# Designing a minibinder around an exposed phenylalanine

Let me begin with a phenylalanine. It sat on a helix of our target, a putative pterin-4-alpha-carbinolamine dehydratase from a Gammaproteobacteria bacterium, and a 76-residue minibinder gathered a cluster of side chains around its ring.

Here was the target: MNCEPCRFGGRPVTDAEAREMLIKIPAWRRETRKGVKRLLREFSFIGFDDAFEFSGRIADLAREQDHHPTMLVEYGKVTIRWWTHKINGLHMNDFIMAAKTDDIFREMAEVRN

And here was the starting binder: GLSEKMEEIFKKYRPRQVKLLQRISKAFGLPTMSEEEAEKMLKRGVFYFPYPGDDDDDEEVEKALKRALKRKLKKQ

Here is the predicted structure of the unmutated complex.
């Protein structure tokens, strides 16, 4: 499933829709910061190299889908927030991107194991 | 020994990390990062990739920078 371009419009998801979609991505939580709702997940890694490689793969995903998160990359941790800047909130695309982010993390964990 | 082999791997890995950081910055529409800027940020060990023109959460970034400094002091 791919993101719809935000330039064609879109509406914020309802709370009921968000709760239902979060069942499918249970490691993510909703965060309200300065009045803007975001999806948030922290990803842990053994060291900086894996965290940095992960962030690179997320950057590739963001470019492919034309939708970008914020990323905070630290030693052994990447914090990712998805939201739609144009609507200052959560769009269906944000949940799609969160799920794709989880897939990338799972793929990296499978290779490391 | 193993420690020496790990140092050799890290030396080879550093130029790749610089190129990767530059690629991520480009993907986010940020100005092209010089090698010197990338090396400085890699030494700091904290990167933040915002939406262009958005106000960062300076508090969260500041906390991350403090964690990075605390880690370096424990290693001394």
């Amino acid at each position: 499933m791919n993101c719809e371009p935000c330039r064609f419009g879109g509406r914020p998801v309802t709370d009921a829709e968000a709760r239902e979609m979060l069942i499918k991505i249970p490691a993510w939580r909703r965060e309200t910061r300065k009045g803007v709702k975001r999806l948030l997940r922290e990803f842990s890694f053994i060291g900086f190299d894996d965290a940095f490689e992960f962030s690179g793969r997320i950057a590739d995903l963001a470019r492919e889908q034309d939708h970008h998160p914020t990323m905070l990359v630290e030693y052994g941790k990447v914090t990712i927030r998805w939201w739609t800047h144009k609507i200052n909130g959560l769009h269906m695309n944000d949940f799609i991107m969160a799920a794709k982010t989880d897939d990338i993390f799972r793929e990296m964990a499978e290779v490391r194991n | 020994g193993l420690s020496e082999k790990m140092e050799e791997i890290f030396k080879k890995y550093r130029p790749r990390q610089v190129k990767l950081l530059q690629r991520i910055s480009k993907a986010f529409g940020l100005p092209t990062m010089s090698e010197e800027e990338a090396e400085k940020m890699l030494k700091r060990g904290v990167f933040y990739f915002p939406y262009p023109g958005d106000d960062d959460d300076d508090e969260e970034v500041e906390k991350a920078l403090k964690r990075a400094l605390k880690r370096k002091l424990k290693k001394q």

Every structure and ranking you will hear about reflects how a computer model saw the interface, and none was measured at the bench.

That phenylalanine was target F52. Binder helices 1 and 2 met it, while a binder strand paired with the target strand running from T70 to E74. A binder loop reached target H68, W83 and H85, and helix 3 lay beside target L72, E74 and Y75. A script chose the replacements, making each mutant from the best design so far, which I will call the working design.

## The paired strand and the helices around it

The first mutant combined G45I with Y48T, and it ranked far worse. Binder G45, in a loop, had only grazed target F48, V73, E74 and Y75, while binder Y48 had lain across target T70, M71 and L72. The mutant could not be placed reliably, so there were no new contacts to read. Isoleucine may have crowded a tight turn, or threonine may have covered too little of the strand, but the two effects could not be separated.

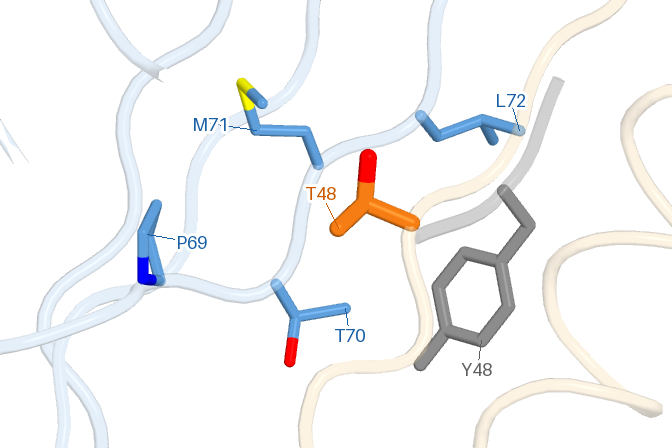
Y48T is shown by target P69, T70, M71 and L72, with the old side chain gray, the new one orange and the target's residues blue. In every panel, a dashed line is a polar contact in that particular model; the description keeps to bonds found in a majority of the models.

Next came L2M, which left the ranking about where it was. Near the beginning of binder helix 1, neither leucine nor methionine kept any hold on the target.

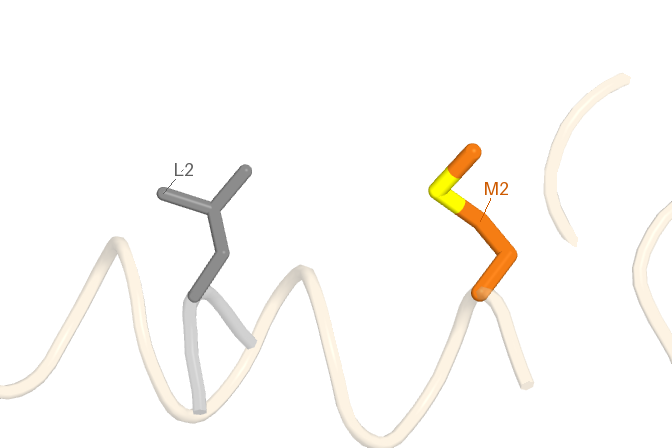
L2M is shown with the old binder laid onto the new pose and no target residue near enough to draw.

With F28P and R71P together, the design ranked far worse. Binder F28 had nestled among target A59, H68, P69 and M71, and binder R71 had rested on target Y75. Again the prediction offered no trustworthy placement. Both positions were helical, and proline lacks the amide hydrogen that a helix uses for its backbone bonds. Damaged helices and lost packing were both plausible, at either position.

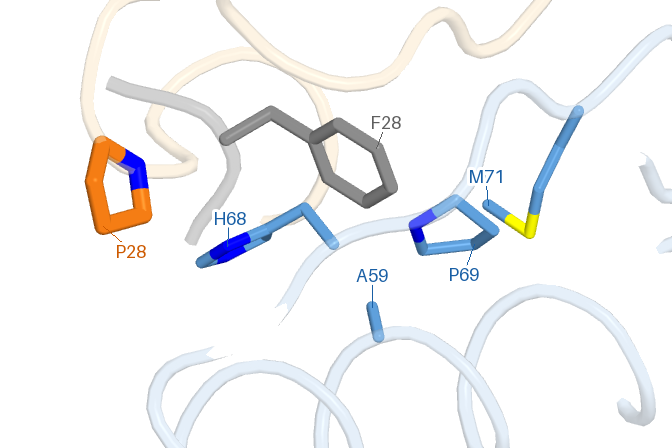
F28P is shown by target A59, H68, P69 and M71, with the mutant laid onto the earlier design's pose.

F49L, a single replacement in the binder strand, ranked worse. Leucine preserved the backbone hydrogen bond and the packing with target M71, but no longer reached target V73. Elsewhere, binder I24 lost touch with target S55, and binder F47 with target F48. My reading is that the larger ring spanned M71 and V73 and helped to seat its neighbours.

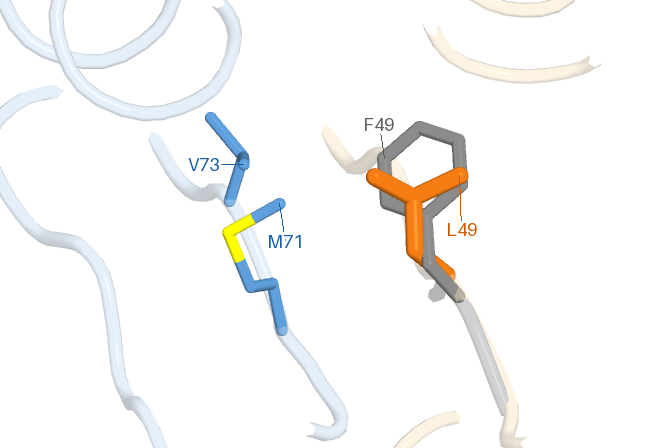
F49L is shown beside target M71 and V73.

## Helix 1 against the target helix

R23K made no real difference to the ranking. Binder R23 had formed a salt bridge with target D60, and lysine did the same, although it also came near the like charge of target R63. Either positive side chain seemed able to serve here.

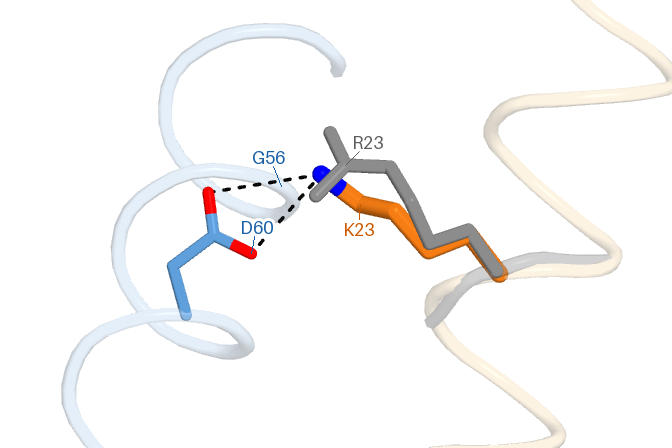
R23K is shown beside target G56 and D60.

What about L21W? It, too, ranked about the same. Tryptophan leaned on target F52 as leucine had. In the binder loop, P52 gained contact with target H68 and D54 a hydrogen bond to target H85. Meanwhile binder Q17 lost its hydrogen bond to target D49, and binder F47 its packing with target V73. The extra bulk apparently fitted, with no net benefit.

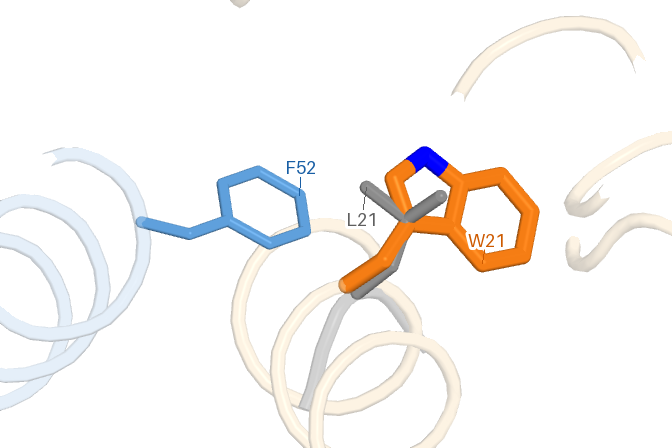
L21W is shown beside target F52.

The Q17L mutant ranked level with the working design. Leucine stayed against target F52 but could not make glutamine's hydrogen bond to target D49, and binder M6 picked up a contact with target Y75. That hydrogen bond therefore looked dispensable. The starting sequence was still the working design.

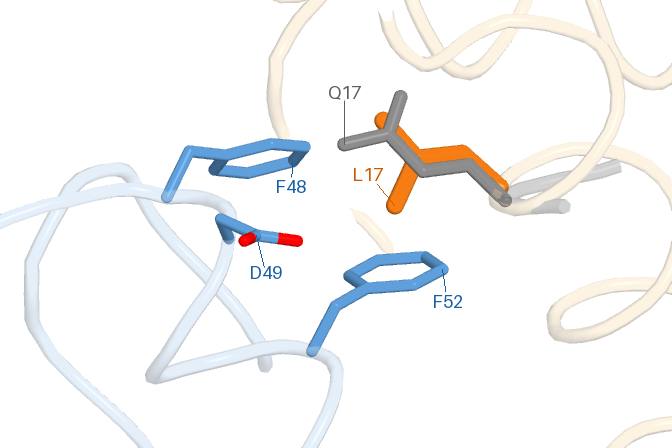
Q17L is shown with target F48, D49 and F52.

## The hydrophobic patch and the neighbouring loop

Then came F47L, in the binder strand. It ranked far better and became the working design. Like the phenylalanine before it, leucine touched target F48, F52 and V73 and shared a backbone hydrogen bond with V73. The only other difference was that binder I24 no longer touched target S55, so the contacts did not explain the gain.

Perhaps a smaller, branched side chain settled more comfortably against the target's aromatic rings. Notice that this same replacement had ranked worse at binder position 49, where leucine lost a packing partner. Here it kept them all.

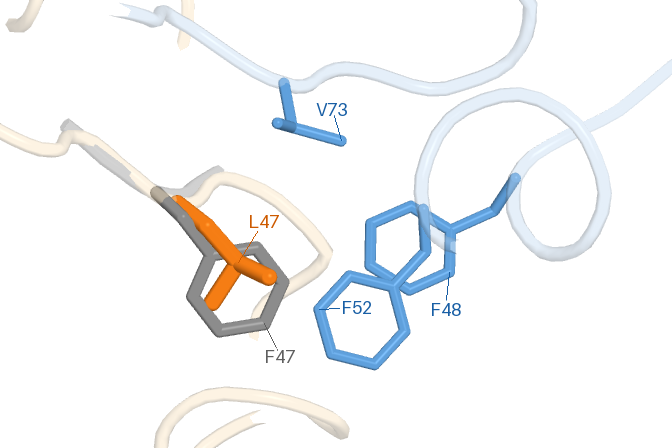
F47L is shown among target F48, F52 and V73.

On this new background, I24Q with Y51S ranked about the same and was set aside. Binder I24 had covered target F52, G56 and A59; glutamine kept A59 and made a hydrogen bond to target S55. Binder Y51 had met target H68, W83 and H85, whereas serine met P69 and W83. Binder P52 and D54 also came against target H68 and W83, respectively. New contacts may have offset lost ones, although the pair told us little about either replacement alone.

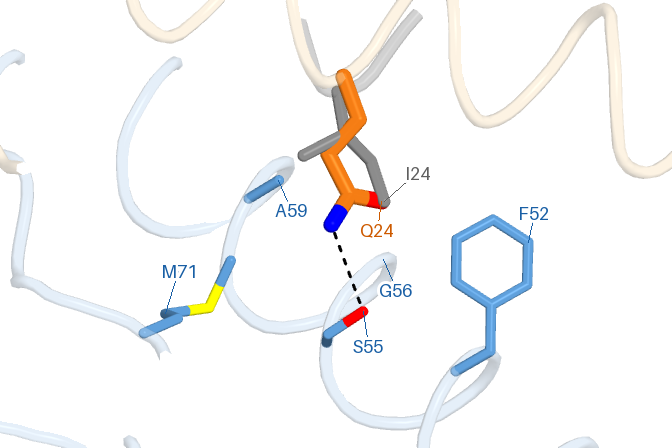
I24Q is shown with target F52, S55, G56, A59 and M71.

## The binder's charged surface

The ranking held steady with K5A. This position in binder helix 1 had no lasting contact with the target as lysine or as alanine, so its charge probably mattered little to the interface.

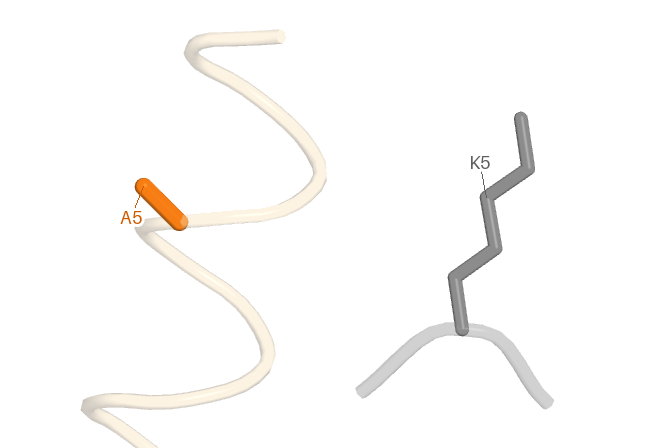
K5A is shown with the old binder laid onto the new pose and no target residue within drawing range.

Reversing a charge in binder helix 3, with E62K, also left the ranking essentially unchanged. Neither side chain engaged the target consistently. Binder D54 gained a hydrogen bond to target H85, without evident benefit, and neither this replacement nor K5A was kept.

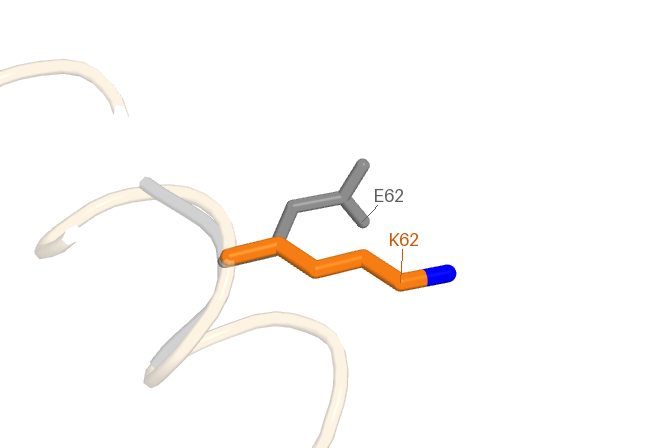
E62K is shown with no target residue close enough to draw.

The mutant carrying E8R and D57Y ranked better, and both replacements entered the working design. Binder position 8, in helix 1, had no settled target partner before or after. In the loop, binder D57 had lain against target R33 and formed a salt bridge with it, while tyrosine found no stable contact. Binder E60 also lost its packing with target L72.

So contacts disappeared as the ranking rose, which left the result unexplained. Both replacements made the binder's net charge more positive, and D57Y interrupted a run of acidic residues, perhaps easing repulsion within the binder. Neither was tried alone, so neither could claim the credit.

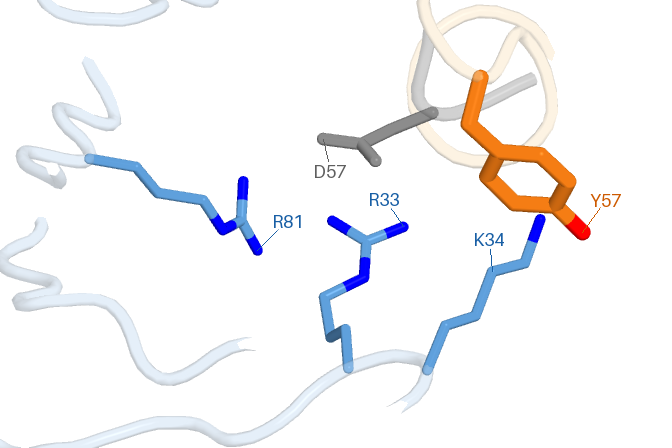
D57Y is shown with target R33, K34 and R81.

## The loop beside the target's histidines

Y51A ranked worse than this working design. The binder's tyrosine had spread over target H68, W83 and H85. Alanine touched target P69 and W83 and made a backbone hydrogen bond to target T70, but reached neither histidine. Binder D54 also gained a hydrogen bond to T70, while binder Y48 lost contact with target M71.

You might conclude that the ring was essential, but serine had been tolerated here alongside I24Q. Tyrosine's broad coverage probably helped, and the serine hydroxyl, the accompanying replacement or the earlier background may have made up for its loss in that mutant.

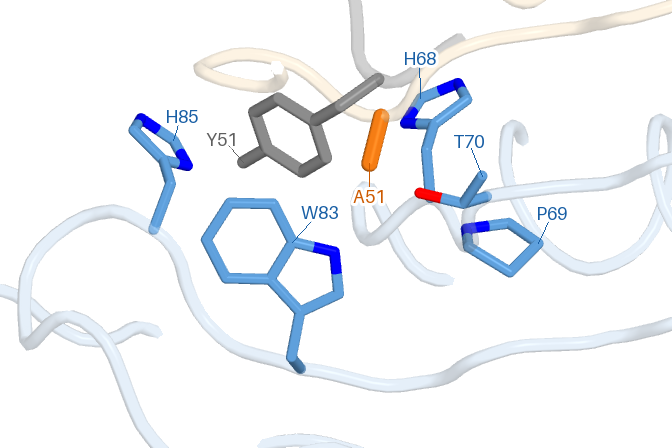
Y51A is shown with target H68, P69, T70, W83 and H85.

## Helices 1 and 2

Pairing S3P with Y13N produced a mutant that ranked much like the working design. Both positions lay in binder helix 1, without regular target contact before or after. Proline is often accommodated in a helix's first turn, which may be why it passed quietly here.

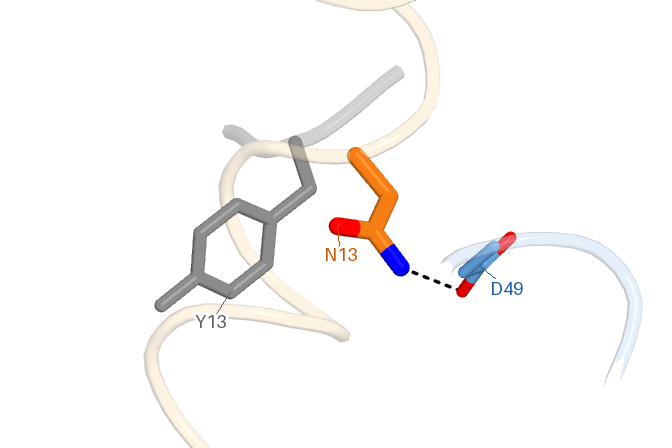
Y13N is shown near target D49.

When R23K returned together with L42V, the design ranked worse. Lysine again maintained the salt bridge to target D60. In binder helix 2, L42 had touched both target F48 and F52, but the shorter valine reached only F52. Since R23K alone had been neutral, L42V was the likelier cause, although that comparison came from an earlier working design and valine was never tested alone.

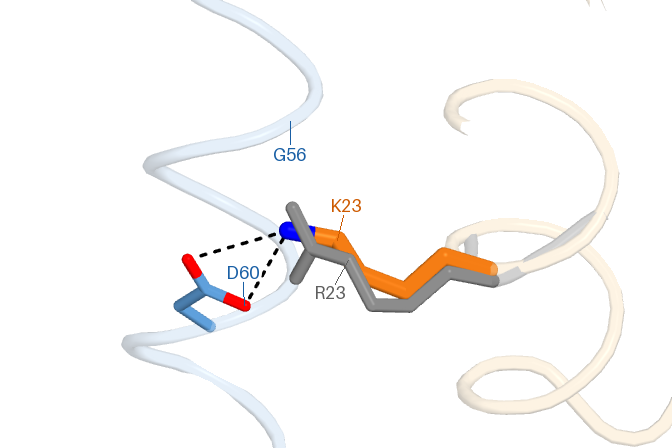
R23K is shown with target G56 and D60.

L2M, tried again on the updated working design, ranked neither clearly better nor worse. As before, neither side chain made lasting contact with the target, and leucine stayed.

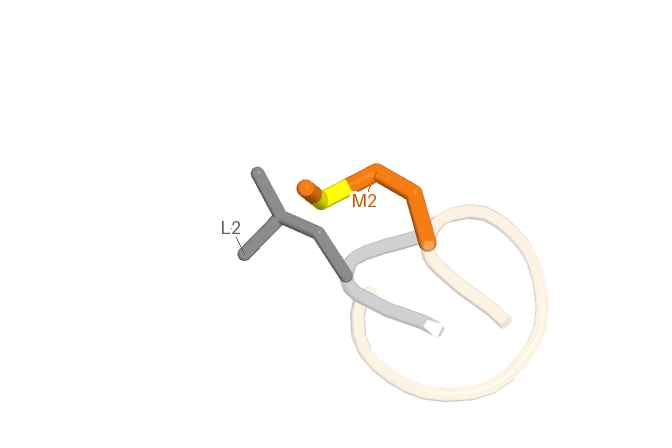
L2M is shown with the old binder superimposed on the new pose and no target residue near enough to draw.

## The whole interface

The best design overall carried E8R, F47L and D57Y. It ranked far better than the start, and its interface was predicted with confidence.

Its sequence was: GLSEKMERIFKKYRPRQVKLLQRISKAFGLPTMSEEEAEKMLKRGVLYFPYPGDDDYDEEVEKALKRALKRKLKKQ

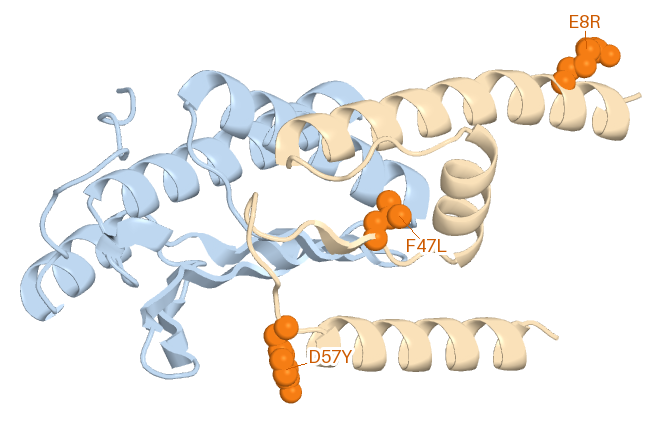
The final complex is shown with the target pale blue, the binder pale orange and the side chains from E8R, F47L and D57Y as orange spheres.

So what did this target want from a binder? The predictions favored a strand paired with the backbone of target M71 and V73, carrying leucine at binder position 47, against target F48 and F52, and phenylalanine at position 49. Binder L20, L21, I24 and L42 completed the hydrophobic cover of F52, with room for tryptophan at 21 and a probable need for leucine's reach at 42. Around that core, the favored designs kept a positive side chain at binder position 23 facing target D60, tyrosine at 51 by target H68, W83 and H85, and the binder's aromatic F28 and Y48, although these last two were never changed alone.

The predictions argued against leucine at binder position 49 and alanine at 51, and probably against valine at 42. They strongly disfavored the helical prolines at 28 and 71 as a pair, and likewise G45I with Y48T. Above all, they favored fitting each hydrophobic side chain to its own patch of the target, whether that meant keeping a ring or giving one up.